# Designing a nanobody against a DUF1858 protein

The target is a DUF1858 domain-containing protein from Eubacteriales.

Target sequence: MDLKRNQITVGELLDHPGARAVFQRRFPMLMKHPMLGAARTITLEQILSVAQAYVPQKKIDETLSELRRA

Starting nanobody, numbered sequentially rather than by an antibody scheme: EVQLVESGGGLVQPGGSLRLSCAASGFLIKDARYIGWVRRAPGKGEELVARLYTKDGSTSYADSVKGRFTISADISKNTAYLQMNSLRVEDTAVYYCAKSPDGDSDSDDDFIYWGQGTLVTVSS

Co-folded model of the target and the binder:
Amino acid sequence: MDLKRNQITVGELLDHPGARAVFQRRFPMLMKHPMLGAARTITLEQILSVAQAYVPQKKIDETLSELRRA
Amino acid sequence: EVQLVESGGGLVQPGGSLRLSCAASGFLIKDARYIGWVRRAPGKGEELVARLYTKDGSTSYADSVKGRFTISADISKNTAYLQMNSLRVEDTAVYYCAKSPDGDSDSDDDFIYWGQGTLVTVSS
């Protein structure tokens, strides 16, 4: 899918069945987070800025590559 | 944190030149597989303008810019460049620096990290 140079929003990702499946598989605990619905306007770029402190770079890169192919 | 910050855009007359810079942080350009420049003109899709294979220095260019644009990198400054010569009105676009995944990615065009973009306007 087109990630819009990482400007795609959480809402757009969650509404895409393929992208939702990628997140469900790779980050199942995140998908259960109670604040997930409130985060729908946050961009993928903004998430990546935070994620790089907590998630190994290889896992981030693989997730991005899989999302692009979803 | 992987970051790419573009600079050097501006207003230039047709036939002029500009040099765009892409300062990289959170990774070394020498360790990336590909660094590239992608542009988006108003009302148009994205066009891959130039790509640098960091391992051997080989380059590729869109047909629309061959002979006019040159991608390069300064490893000591961890910065990539796009030298743009003989600029035309149709080169007007936002120019983005982009990075592929590290390591043995399966796709040559799999850019996953992006800068904010720098605007180039070519107008008489």
């Amino acid at each position: 899918m087109d990630l819009k140079r990482n400007q795609i929003t959480v809402g757009e990702l969650l509404d895409h069945p393929g992208a939702r499946a990628v997140f469900q598989r790779r980050f199942p605990m995140l998908m259960k987070h109670p604040m997930l619905g409130a985060a729908r306007t946050i961009t993928l770029e903004q998430i990546l800025s935070v994620a790089q402190a907590y998630v190994p770079q290889k896992k981030i890169d693989e997730t991005l590559s899989e999302l692009r192919r979803a | 944190e992987v970051q790419l910050v573009e600079s050097g855009g501006g207003l230039v007359q047709p036939g002029g030149s500009l040099r765009l810079s892409c300062a990289a942080s959170g990774f070394l350009i020498k360790d990336a597989r590909y660094i590239g420049w992608v542009r988006r003109a108003p009302g148009k899709g994205e066009e891959l303008v130039a790509r640098l294979y960091t391992k051997d220095g080989s380059t590729s260019y869109a047909d629309s810019v061959k002979g006019r644009f040159t991608i390069s990198a300064d490893i000591s400054k961890n910065t990539a460049y796009l030298q743009m010569n003989s600029l035309r009105v149709e080169d007007t676009a936002v120019y983005y620096c982009a990075k592929s995944p590290d390591g043995d990615s399966d796709s040559d065009d799999d850019f996953i990290y992006w800068g904010q973009g720098t605007l180039v306007t070519v107008s008489s």

Every structure and outcome here is a computed prediction, and none is a laboratory measurement.

## Trial 1: D109Y and Y113Q

With D109Y and Y113Q, both in its CDR3 loop, the binder is predicted to bind worse than the starting design. The start remains the reference, meaning the best design so far.

Binder D109 has no steady contact, whereas Y113 hydrogen-bonds to target Q57 and D61 and rests against D61 and L64. The variant cannot be placed confidently on the target. Losing the tyrosine is a plausible cause, but the two replacements are not separated here.

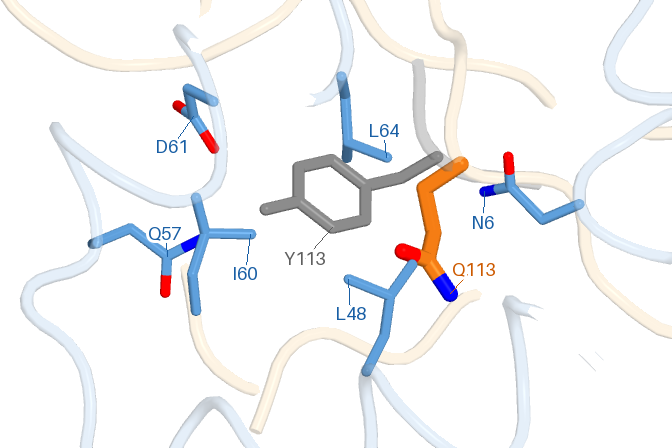
Y113Q near target Q57, D61 and L64, with the old side chain in gray, the new one in orange and target residues in blue. The close-ups each come from a single predicted structure, whose polar contacts are dashed; the text counts only contacts that most of the models share.

## Trial 2: P101K

The CDR3 replacement P101K is predicted to bind worse, so proline stays. Binder P101 only grazes target D61 and S65, yet with lysine the binding arrangement becomes uncertain. Such light contacts explain little. Proline restricts the backbone, so its contribution may be to hold the loop in a useful shape.

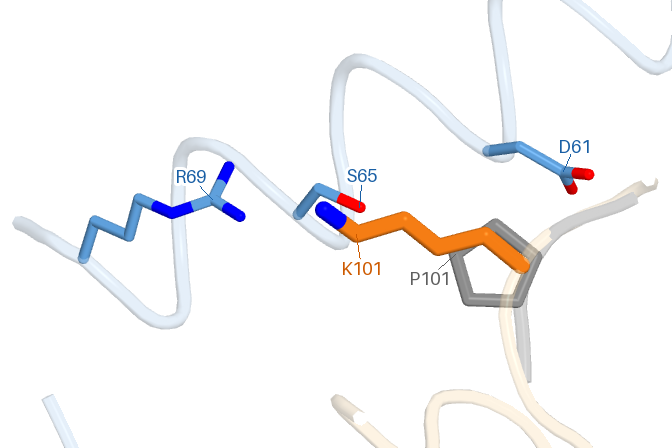
P101K beside target D61, S65 and R69.

## Trial 3: I112L

Making I112L in CDR3 gives a design predicted to bind better, and it becomes the reference. Both residues form a backbone hydrogen bond to target N6 and pack against target D61 and L64, so the contact partners do not explain the gain. Leucine branches one carbon farther from the backbone than isoleucine, which may let it sit more comfortably on this target helix.

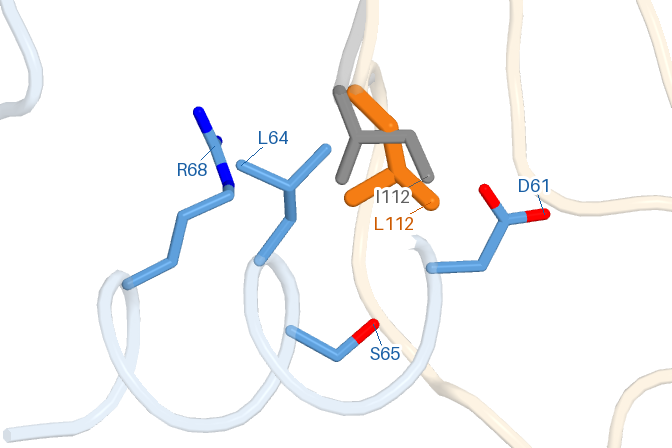
I112L with target D61, L64, S65 and R68.

## Trial 4: L112H

At the same position, L112H is predicted to bind far worse, and leucine is retained. Leucine lies against target D61 and L64 while its backbone bonds to N6; histidine yields no reliable placement. A flat, polar ring is probably a poor substitute for a branched hydrocarbon next to the nonpolar target L64.

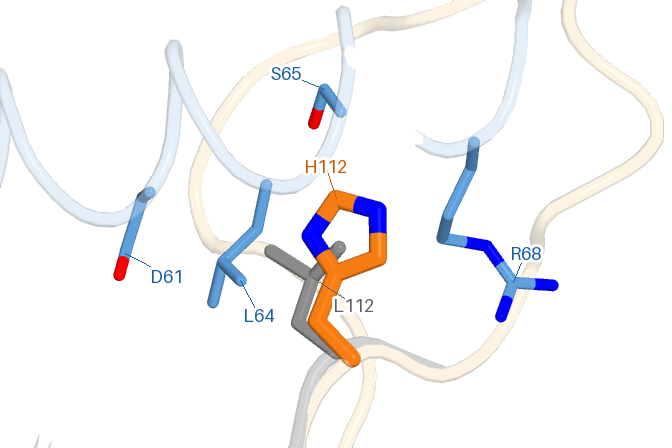
L112H with target D61, L64, S65 and R68.

## Trial 5: G103Y and S107Y

Two CDR3 replacements, G103Y and S107Y, together produce a binder predicted to bind better. Both enter the reference.

Binder G103 has no steady partner, but Y103 packs against target K58, D61 and E62 and hydrogen-bonds to the E62 backbone. Binder position 107 exchanges serine's hydrogen bond to target S65 for tyrosine packing against R69. Binder P101 also settles against target D61. The broad rings may help by covering more of the helix, though neither can be credited alone.

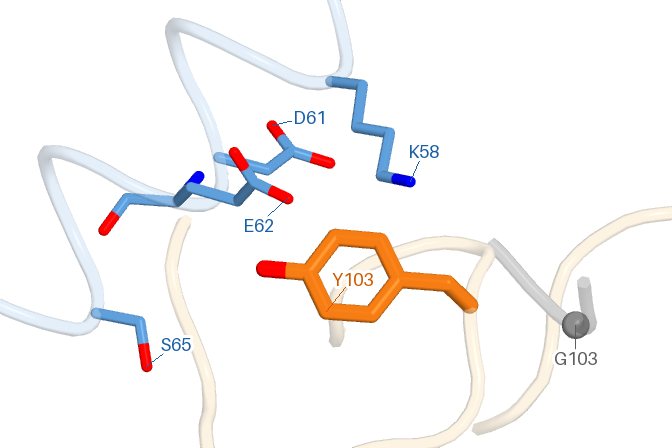
G103Y alongside target K58, D61, E62 and S65.

## Trial 6: Y113K

A binder carrying Y113K in CDR3 is predicted to bind far worse, leaving the reference as it is. Tyrosine supplies hydrogen bonds to target Q57 and D61 as well as packing against D61 and L64. With lysine, no confident complex emerges. A positive charge might seem suited to the acidic D61, but a flexible chain apparently cannot replace a rigid ring with a polar tip.

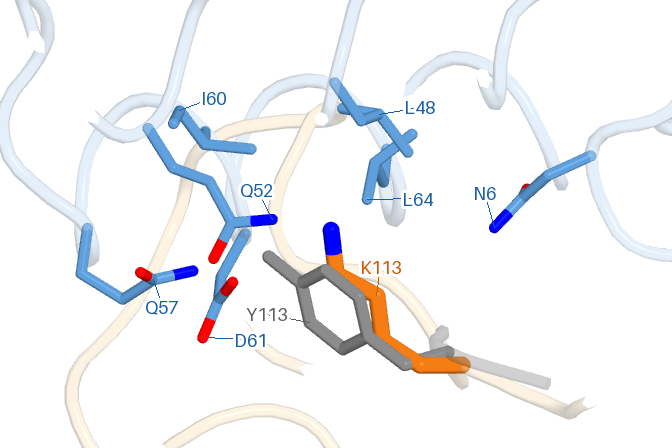
Y113K among target Q57, I60, D61 and L64.

## Trial 7: Y53R

In CDR2, Y53R is predicted to bind better and is carried forward. Neither tyrosine nor arginine makes steady contact with the target here, and the differences appear in CDR3. Binder Y107 gains packing against target E62 and S65, binder P101 and Y103 lose their packing against target D61, and binder D110 loses a hydrogen bond to target S65. The effect may be indirect; these mixed changes do not clearly explain it.

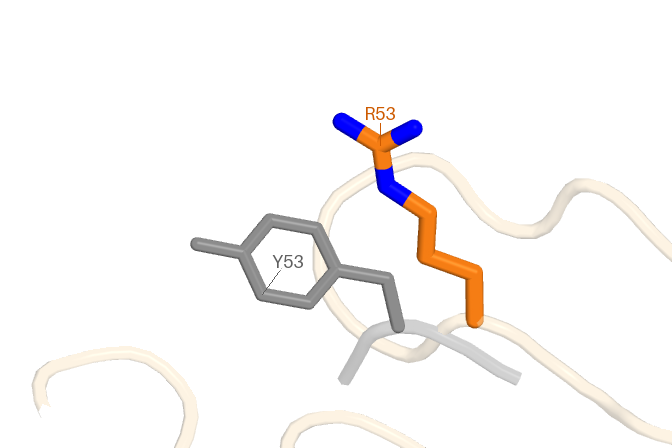
Y53R, with no target residue near enough to be drawn.

## Trial 8: Y113F

The CDR3 replacement Y113F leaves the design predicted to bind far worse, so the reference keeps tyrosine. Phenylalanine lacks only the hydroxyl group, yet the hydrogen bonds to target Q57 and D61 disappear, as does the packing against L64. The ring now merely brushes D61. This suggests that the hydroxyl both bonds to the target and holds the ring where it can pack.

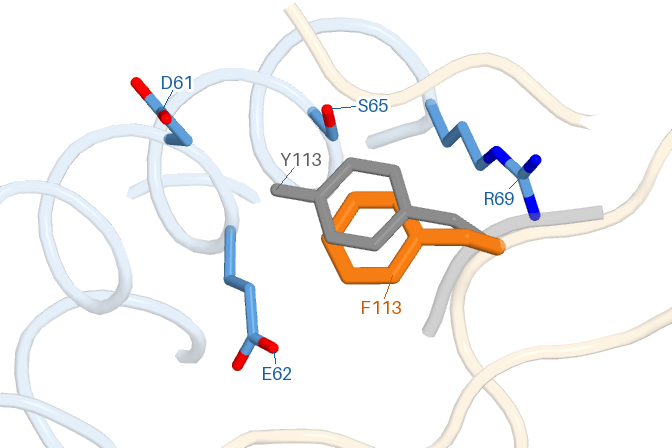
Y113F with target D61, E62, S65 and R69.

## Trial 9: D108R and D110T

Combining D108R and D110T in CDR3 gives a variant predicted to bind worse, and neither replacement is kept. In the reference, binder D108 lightly touches target R69, and D110 lightly touches target R68. The new T110 hydrogen-bonds to and packs against R68, while R108 finds no steady partner.

Added contacts therefore need not improve a design. Removing two negative charges and adding a positive one near these target arginines may be unfavorable, although the share of each replacement is unknown.

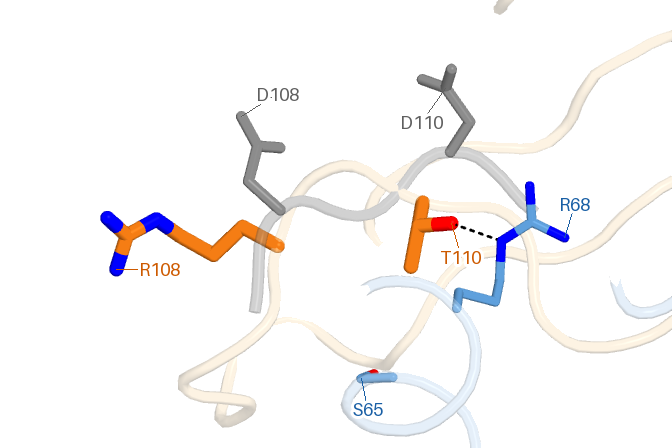
D108R and D110T with target S65 and R68.

## Trial 10: F111W

With F111W in CDR3, the nanobody is predicted to bind about as well as the reference, which keeps phenylalanine. Either residue makes a backbone hydrogen bond to target R68, an interaction that need not depend on ring size. Binder D110 gains a salt bridge to target R69 and binder L112 gains packing against target S65, without a clear overall benefit.

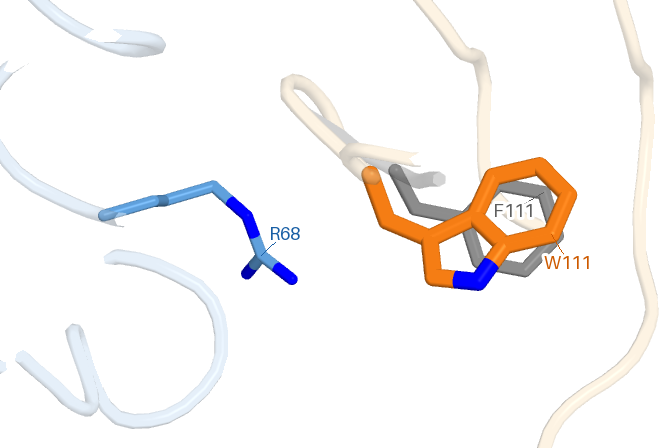
F111W next to target R68.

## Trial 11: L112I

Restoring the starting CDR3 residue through L112I gives a design predicted to bind worse, so leucine stays. The backbone bond to target N6 and the packing against D61 and L64 persist. The agreement with trial 3, despite the intervening replacements, supports a preference in side-chain shape that the contact partners alone do not reveal.

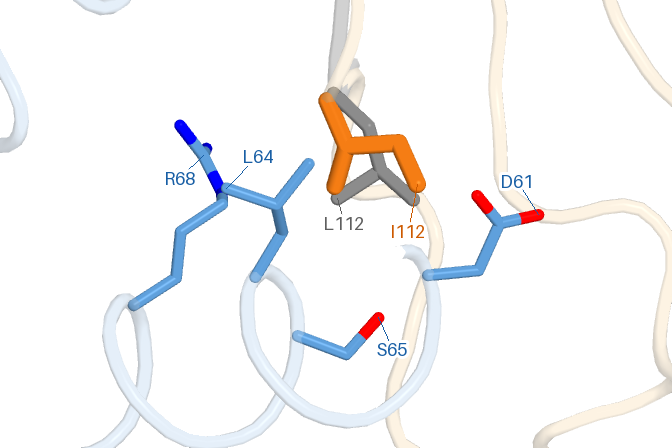
L112I with target D61, L64, S65 and R68.

## Trial 12: L112S

The L112S variant is predicted to bind far worse and is set aside. Where leucine bonds to target N6 through its backbone and covers D61 and L64, serine leaves the binder without a dependable position. Being small and polar, it probably offers too little nonpolar surface for this patch.

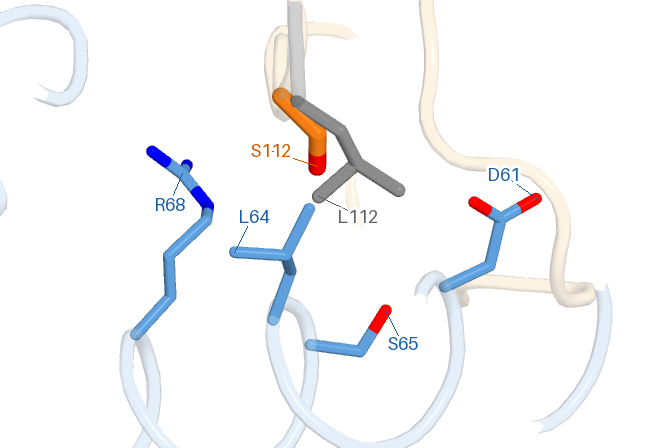
L112S with target D61, L64, S65 and R68.

## Trial 13: L112N

Given L112N, the nanobody is predicted to bind far worse, and the reference stands. Asparagine preserves the backbone bond to target N6 and the packing against L64, but it hydrogen-bonds to target D61 instead of packing against it. Meanwhile binder Y113 loses both its hydrogen bond and its packing with D61. The new amide may compete with its neighbor, adding to the cost of putting a polar group in leucine's place.

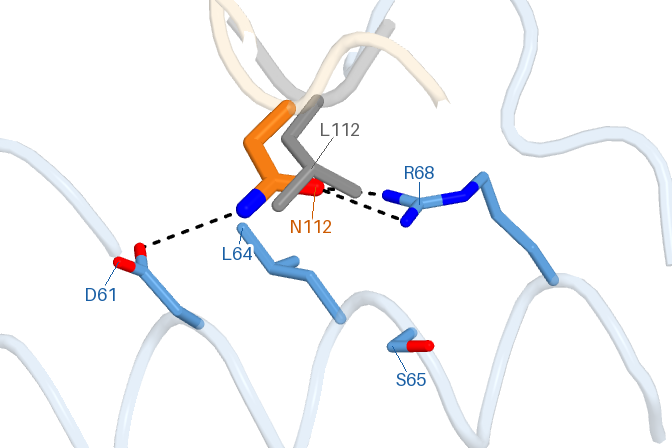
L112N with target D61, L64, S65 and R68.

## Trial 14: D109P

Introducing D109P into CDR3 yields a design predicted to bind far worse, so aspartate is kept. In the current reference, binder D109 forms a salt bridge with target R69. Proline makes no steady contact, and binder Y107 also loses its packing against target E62 and S65. The lost charge could matter, or proline's constrained backbone could reshape the loop; this trial alone cannot distinguish the two.

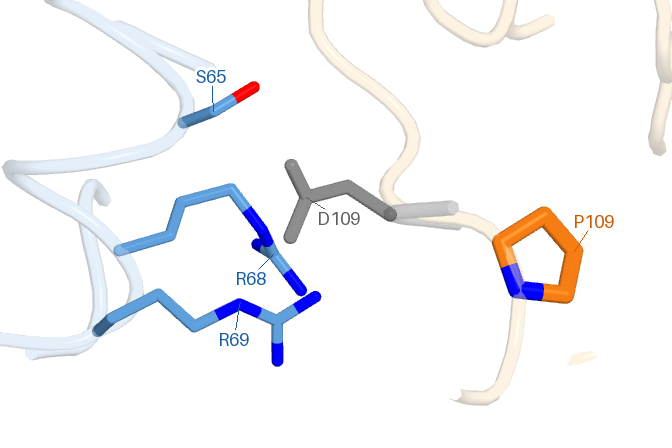
D109P near target S65, R68 and R69.

## Trial 15: Y107E and L112E

The CDR3 pair Y107E and L112E is predicted to bind far worse, and neither is adopted. Binder Y107 normally covers target E62, S65 and R69, while L112 covers target D61 and L64. The variant has no trustworthy placement. Lost packing and repulsion from the acidic D61 and E62 are both plausible. Other polar residues at 112 are damaging alone, so the result says little about Y107E itself.

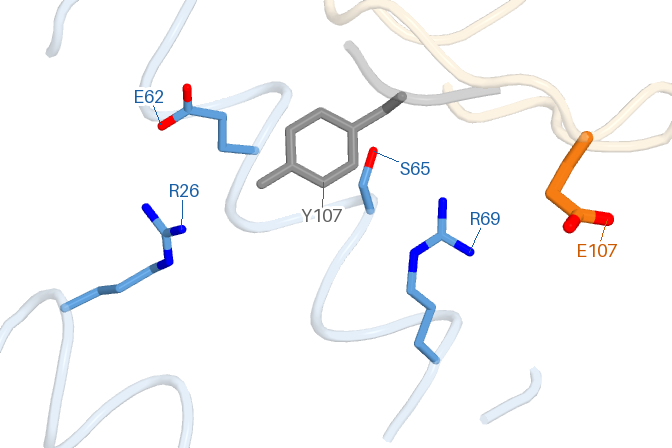
Y107E with target R26, E62, S65 and R69.

## Trial 16: D109N

With D109N in CDR3, predicted binding is essentially unchanged, and the reference keeps aspartate. Asparagine gives up the salt bridge to target R69 and has no steady contact, but neighboring binder D110 gains a bridge to the same arginine, which may compensate. The charge at 109 thus appears dispensable, making loop distortion the likelier explanation for the proline result.

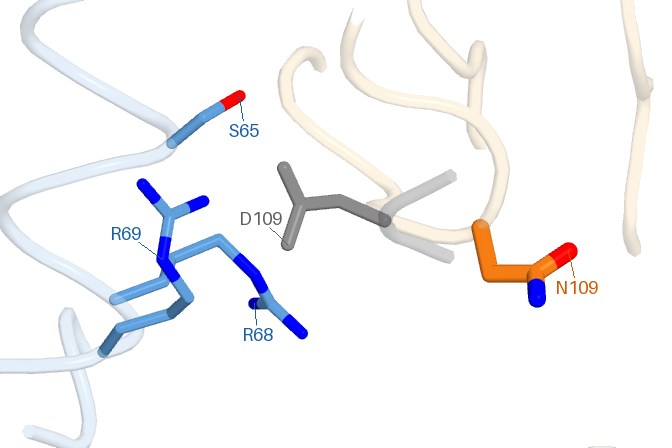
D109N near target S65, R68 and R69.

## The resulting design

The best design is the reference established in trial 7, carrying Y53R, G103Y, S107Y and I112L. It is predicted to bind far better than the start, with moderate confidence in the modelled interface.

Final sequence: EVQLVESGGGLVQPGGSLRLSCAASGFLIKDARYIGWVRRAPGKGEELVARLRTKDGSTSYADSVKGRFTISADISKNTAYLQMNSLRVEDTAVYYCAKSPDYDSDYDDDFLYWGQGTLVTVSS

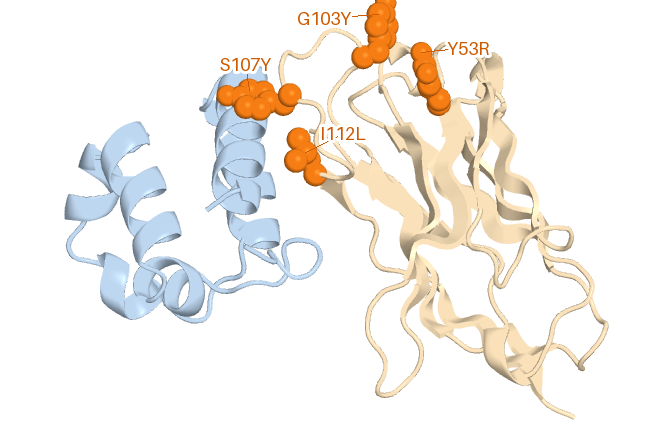
The whole final complex, with the target in pale blue, the binder in pale orange and side chains that differ from the start as orange spheres.

## What this target wants from a binder

The predictions favor a CDR3 lying along the target helix from Q57 to R69, anchored by binder positions 112 and 113. At 112 they favor a nonpolar side chain against target D61 and L64, with leucine ahead of isoleucine. At 113 they favor tyrosine, which combines ring packing with hydrogen bonds to target Q57 and D61.

Tyrosines at binder 103 and 107 are favored as a pair, though only Y107 keeps steady contacts in the final model. An aspartate at 109 or 110 appears to suit target R69, and 111 accepts phenylalanine or tryptophan. Arginine at 53 is favored for reasons the contacts leave open.

The framework also meets the target. Binder E1 contacts target S49 and Q52, V2 bonds to Q52, and binder E46, Y96 and W114 surround target R5, which lies near the like-charged binder R40. These positions are untested.

The predictions argue against histidine, serine or asparagine at 112, losing the tyrosine hydroxyl at 113, and the combined removal of acids in D108R and D110T. They also disfavor P101K and D109P, both of which may disturb the shape of the loop.